Recognition of a cupin surface by a helical minibinder

A protein surface made largely of loops poses a mixed chemical problem. Proline rings and glycines offer small nonpolar patches, while the backbone groups and charged side chains between them are costly to remove from water unless they find new partners. The target here, a quercetin dioxygenase-like cupin family protein, presents such a site to a 67-residue minibinder. All structures and binding outcomes described are computed predictions, not experimental measurements.

Target sequence: MQRRSFLSLAAGALSAAAVDPLSAATSQATLHPVLSGMDRSGEAHNLGITTITFKVATQDSNGGLFVIEHATRQKGGPPRHIHPYQDEWFYVMEGEFLFEIGDDRLTLGHGDSILAPRNRPHAWAFVGSTGGKMLISYTPAGKMEAFFRDVSRGNAMPPQDAALFRKYDLELVGPPLSV

Starting binder: KKTNKERDELFQKNLEKLHKQFLKEYREKHPDDKEIMSEAVEKSPSKLPPEANKEYWKYTSEMVDKM

The binder meets the target with its first and third helices and a loop. Each step makes one or more substitutions in the best design so far.

1. Tryptophan goes in place of Phe11, a first-helix residue that lies against target Gln160 and the stretch from Leu172 to Pro175. Judged against the starting design, the substitution confers greatly diminished predicted binding. The variant cannot be placed reliably on the target, so its contacts are unknown, but the larger indole may not fit the space. Phe11 stays.

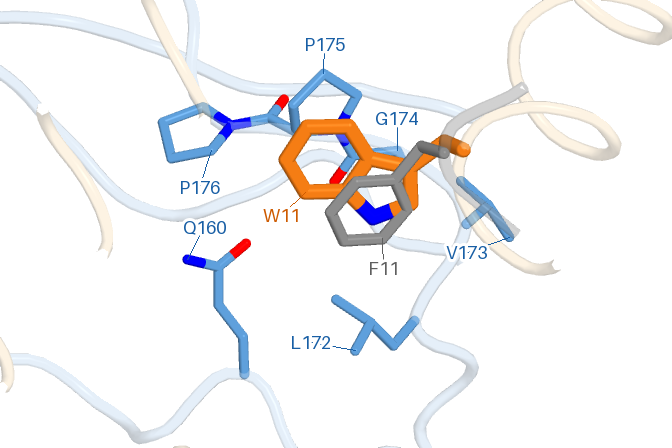
Tryptophan (orange) in place of Phe11 (gray), overlaid on the earlier pose, with target Gln160 and Leu172 to Pro176 (blue). Only one of the repeated predictions is pictured each time, with dashes for its possible hydrogen bonds; the text counts only contacts that most of the models share.

2. Tyrosine is tried in place of Gln12, which rests on target Val173 and hydrogen-bonds to its backbone. Against the target, this is predicted to make for a much worse binder. No dependable bound arrangement emerges. A long, rigid ring may be hard to accommodate here, and Gln12 is retained.

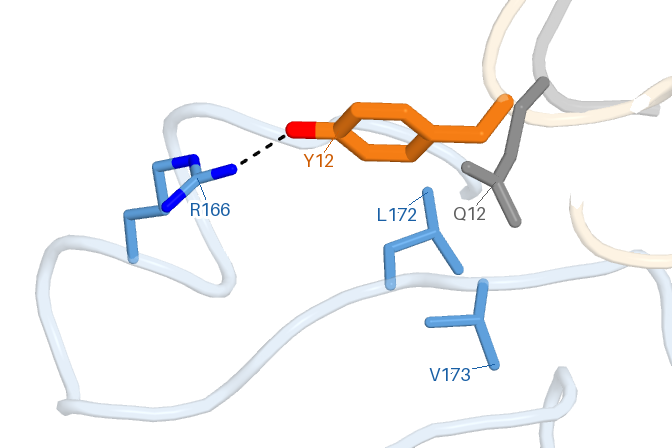
Tyrosine in place of Gln12, with target Arg166, Leu172 and Val173.

3. Isoleucine goes in place of Asn53, which reaches from the third helix to hydrogen-bond with the backbone of target Met157. Relative to the starting design, this seems in the model to strongly disfavor complex formation. The bound geometry is uncertain, but a hydrocarbon side chain cannot supply the amide's hydrogen bond, a plausible cause. Asn53 stays.

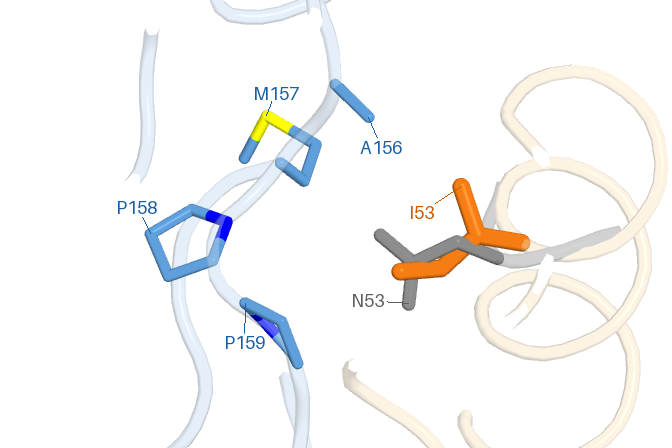
Isoleucine in place of Asn53, overlaid on the earlier pose, with target Ala156 to Pro159.

4. Alanine is tried in place of Pro50, a third-helix residue that only grazes target Gly154, Asn155 and Ala156. Judged against the starting design, it confers greatly improved predicted binding and is carried forward. Ala50 merely brushes target Ala156, and binder Asp8, Phe11 and Ser61 lose some packing, so the contacts do not explain the gain. Removing the proline ring may let the helix settle more favorably.

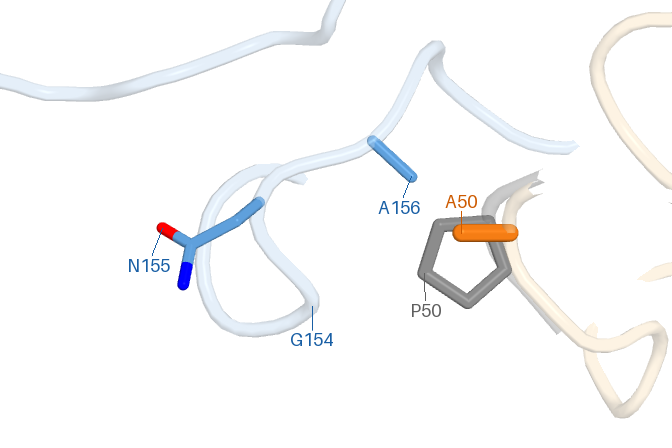
Alanine in place of Pro50, with target Gly154, Asn155 and Ala156.

5. This step combines tyrosine in place of Asn4, isoleucine in place of Gln12 and tyrosine in place of Trp57. Asn4 and Gln12 hydrogen-bond to the target backbone at Gly102 and Val173, respectively. Trp57, on the third helix, bonds to the backbone of target Pro158 amid Gly77, Pro78, Pro79, Met157, Gln160 and Pro176. The combination makes for a better predicted binder than the best design so far, and all three are kept. Tyr4 lies against target Glu100 and Asp103 and hydrogen-bonds to Arg105, while Ile12 covers target Leu172 and Val173. Tyr57 preserves the backbone bond and most of the indole's packing. This step alone cannot apportion the credit, though it suggests that the hydrogen bond of Gln12 is dispensable.

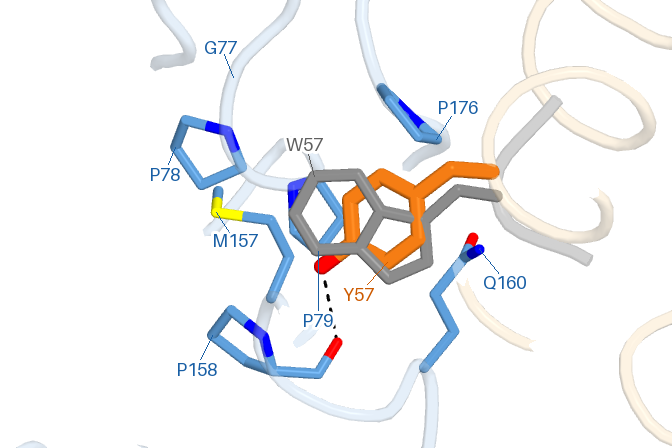
Tyrosine in place of Trp57, with target Gly77 to Pro79, Met157, Pro158, Gln160 and Pro176.

6. Aspartate goes in place of Tyr4, leucine in place of Thr60 and asparagine in place of Asp65. Tyr4 adjoins target Glu100, Asp103 and Arg105. On the third helix, Thr60 hydrogen-bonds to target Gln160, and Asp65 scarcely reaches target Ser178. Relative to the best design so far, the set is predicted to strongly disfavor complex formation and is dropped. No trustworthy geometry results. A carboxylate beside the target's acids and the loss of the threonine hydroxyl could each contribute.

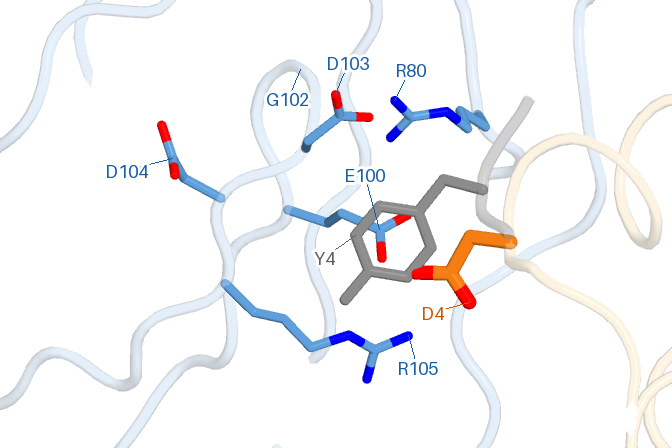
Aspartate in place of Tyr4, with target Arg80, Glu100 and Gly102 to Arg105.

7. Glutamine is tried in place of Lys54, a third-helix residue that hydrogen-bonds to target Gln74. Judged against the best design so far, it confers improved predicted binding and is carried forward. Gln54 bonds to the same partner, so the contacts leave the gain unexplained. A neutral amide may cost less to partly desolvate than a charged amine.

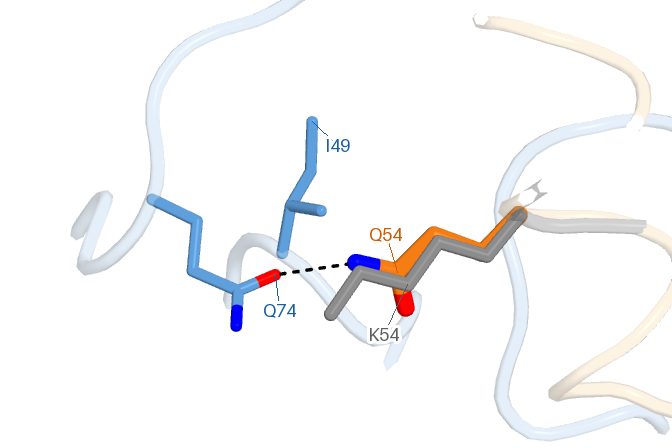
Glutamine in place of Lys54, with target Ile49 and Gln74.

8. Phenylalanine goes in place of Tyr4, whose ring now rests on target Glu100 and Asp103 without a steady hydrogen bond. Against the target, this makes for an essentially unchanged binder in the prediction. Phe4 keeps both contacts and also touches target Arg105, suggesting that the hydroxyl adds little. Tyr4 stays.

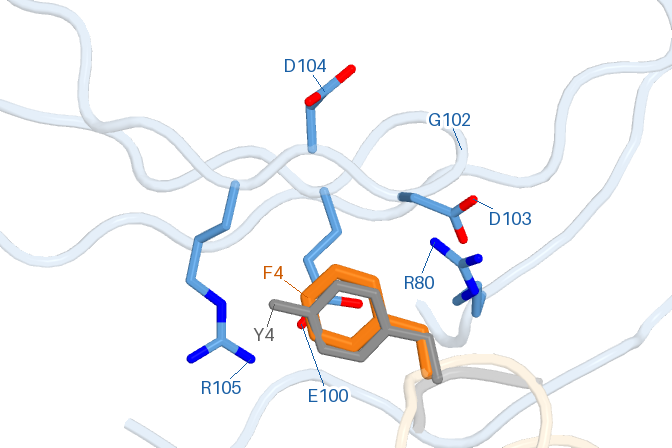
Phenylalanine in place of Tyr4, with target Arg80, Glu100 and Gly102 to Arg105.

9. Tryptophan returns in place of Tyr57, which sits among the target's prolines and bonds to the backbone of its Pro158. Relative to the best design so far, the reversal seems in the model to strongly disfavor complex formation. The indole now bonds to the backbone of target Gly77 and touches Gly76 and Pro176, giving up Pro78, Pro79, Met157, Pro158 and Gln160. Tryptophan occupied the proline-lined site in earlier designs, so the preference for tyrosine may depend on the other substitutions made since. Tyr57 stays.

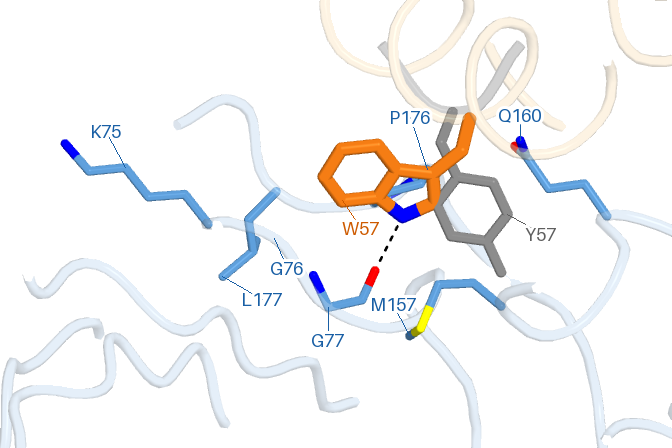
Tryptophan in place of Tyr57, with target Lys75 to Gly77, Met157, Gln160, Pro176 and Leu177.

10. Histidine is tried in place of Arg7, a first-helix residue that forms a salt bridge with target Glu100 and leans on Pro175, near the target's positive Arg80 and Arg105. Judged against the best design so far, it confers sharply diminished predicted binding and is discarded. His7 finds no lasting contact, and binder Tyr4 and Asp8 lose packing. Histidine, shorter and mostly neutral, probably cannot replace the ion pair.

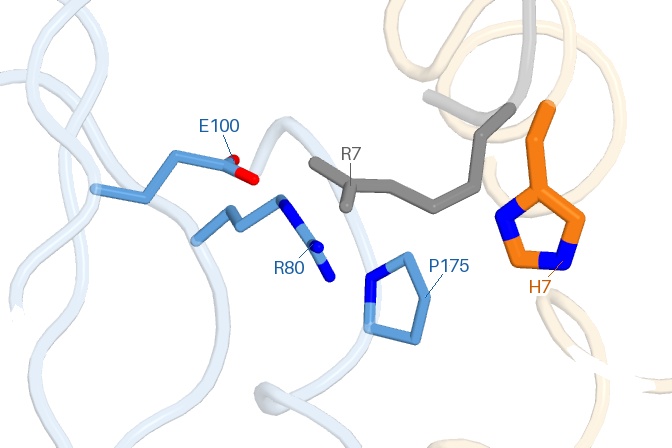
Histidine in place of Arg7, with target Arg80, Glu100 and Pro175.

11. Isoleucine goes in place of Phe11, which now spans target Gln160, Leu172, Gly174 and Pro175. Against the target, this is expected to make for a much worse binder. Ile11 reaches only target Pro175, which binder Arg7 no longer touches. A short, branched chain apparently cannot cover the surface as a flat phenyl ring does. Phe11 stays.

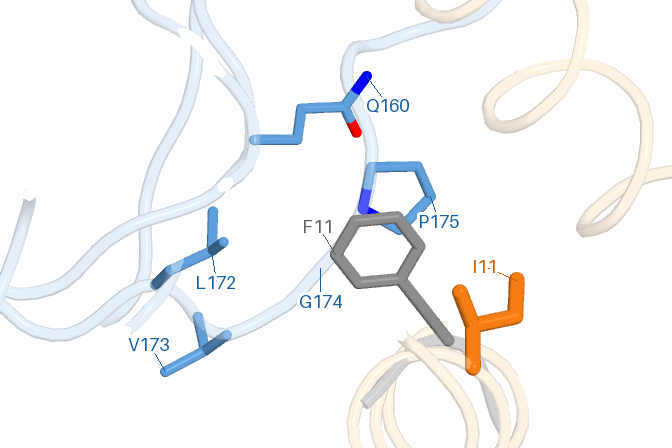
Isoleucine in place of Phe11, with target Gln160 and Leu172 to Pro175.

12. This step combines tryptophan in place of Arg7, asparagine in place of Phe11 and alanine in place of Gln54. The old residues respectively pair with target Glu100, cover the patch around target Gly174 and bond to target Gln74. Relative to the best design so far, the set is computed to strongly disfavor complex formation and is dropped. Trp7 only grazes target Val173, Asn11 bonds to that residue's backbone, and Ala54 has no stable partner. Binder Asp8 also loses its salt bridge to target Arg80. The missing ion pairs probably matter, but no single substitution can be blamed.

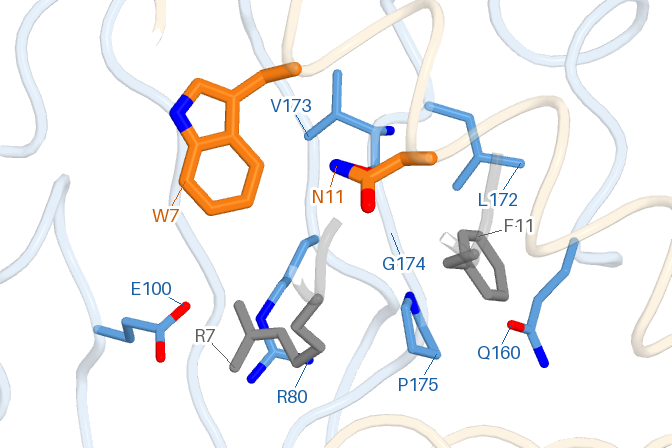
Asparagine in place of Phe11 and tryptophan in place of Arg7, with target Arg80, Glu100, Gln160 and Leu172 to Pro175.

13. Histidine goes in place of Tyr4, methionine in place of Phe11 and valine in place of Ser61. The two old rings lie by target Glu100 and Gly174, respectively, and Ser61, on the third helix, meets target Pro176 and Ser178. Judged against the best design so far, the set confers greatly diminished predicted binding and is not kept. His4 touches target Gly102 and Asp103, Met11 touches target Arg80, Gly174 and Pro175, and Val61 keeps the serine's neighbors. Binder Arg7 trades target Glu100 for Asp103, hinting that the substitutions together reseat the first helix.

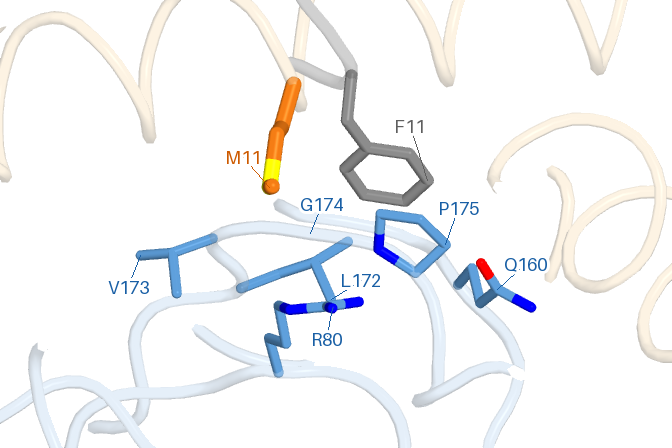
Methionine in place of Phe11, with target Arg80, Gln160 and Leu172 to Pro175.

14. Proline is tried in place of Arg7, the partner of target Glu100 and Pro175. Against the target, this makes for a far worse predicted binder. Pro7 only skims target Val173, and binder Asp8 loses its salt bridge to target Arg80. Besides removing the charge, proline probably distorts the helix. Arg7 stays.

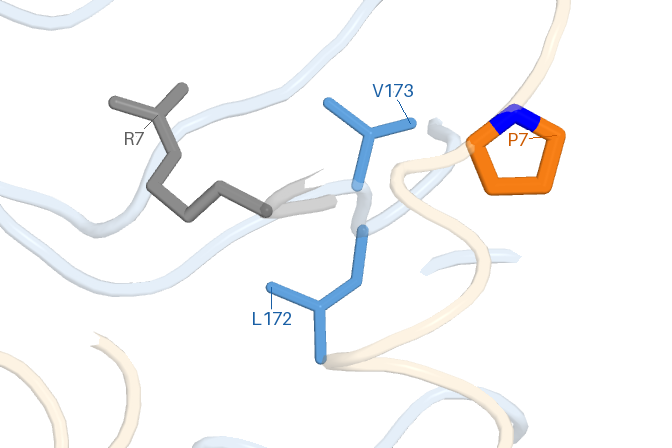
Proline in place of Arg7, with the earlier binder overlaid on the new pose beside target Leu172 and Val173.

15. Isoleucine goes in place of Thr60, which both touches and hydrogen-bonds to target Gln160. Relative to the best design so far, this seems in the model to strongly disfavor complex formation. Ile60 contacts target Gln160 and Pro176 without the hydrogen bond, and binder Phe11 and Tyr56 both lose touch with that glutamine. The hydroxyl may hold it where these rings can reach it. Thr60 stays.

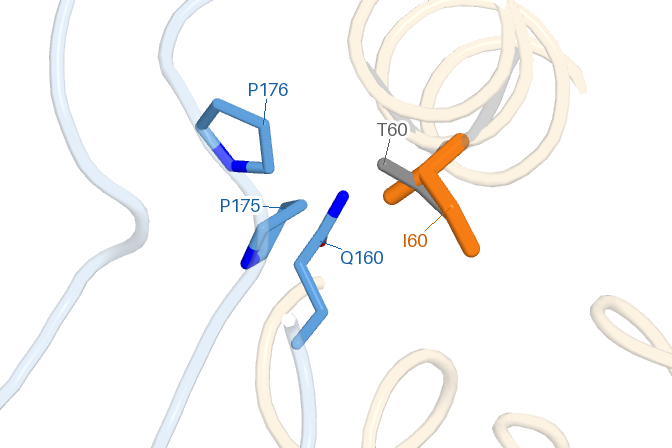
Isoleucine in place of Thr60, with target Gln160, Pro175 and Pro176.

16. Methionine is tried in place of Arg7, which pairs with target Glu100 and lies along target Pro175. Judged against the best design so far, it confers diminished predicted binding and is not kept. Met7 makes no persistent contact. The penalty is smaller than with histidine or proline, perhaps because methionine suits a helix better, but all three lack the salt bridge.

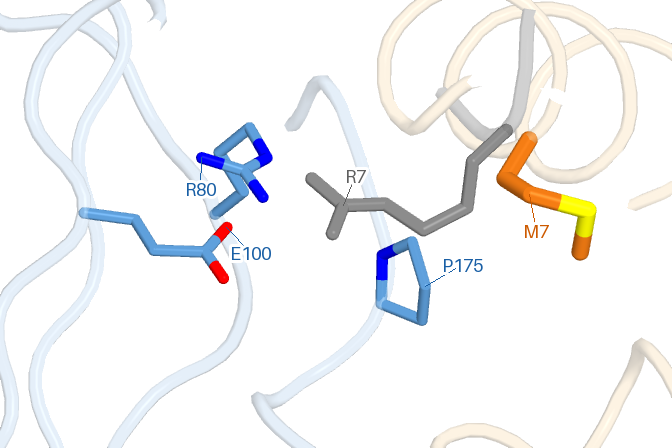
Methionine in place of Arg7, with target Arg80, Glu100 and Pro175.

The best design overall comes from step 7 and carries Tyr4, Ile12, Ala50, Gln54 and Tyr57. It is predicted to bind far better than the starting design, and its interface is modelled with confidence.

Final binder: KKTYKERDELFIKNLEKLHKQFLKEYREKHPDDKEIMSEAVEKSPSKLPAEANQEYYKYTSEMVDKM

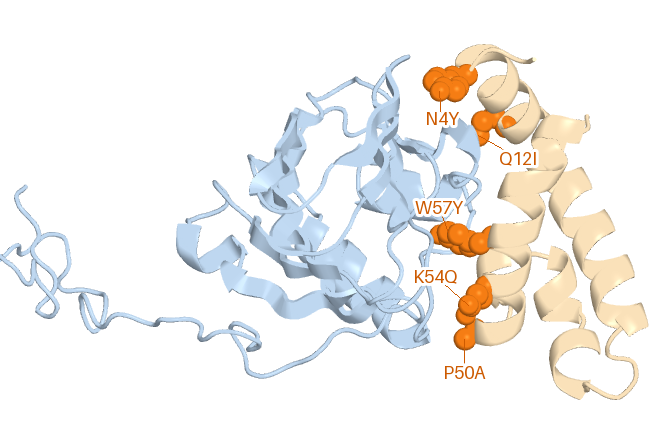
The final complex, with the target pale blue, the binder pale orange and the side chains that differ from the start as orange spheres.

On the binder's first helix, the predictions favor arginine at position 7 to pair with target Glu100, and phenylalanine at 11 to cover the surface around target Gly174 and Pro175. Tyrosine and phenylalanine serve about equally at 4, and isoleucine is accommodated at 12. On the third helix, they favor alanine over proline at 50, tyrosine at 57 among the target's prolines, and neutral hydrogen-bonding side chains at 53, 54 and 60, facing the target's Met157 backbone, Gln74 and Gln160. Binder Asp8 pairs with target Arg80, and binder Ser44 and Ser46 bond to target Asp161, though no step varies them. The predictions argue against removing the charge at 7, enlarging or giving up the ring at 11, placing tyrosine at 12, restoring tryptophan at 57, and exchanging the polar groups at 53 or 60 for hydrocarbon.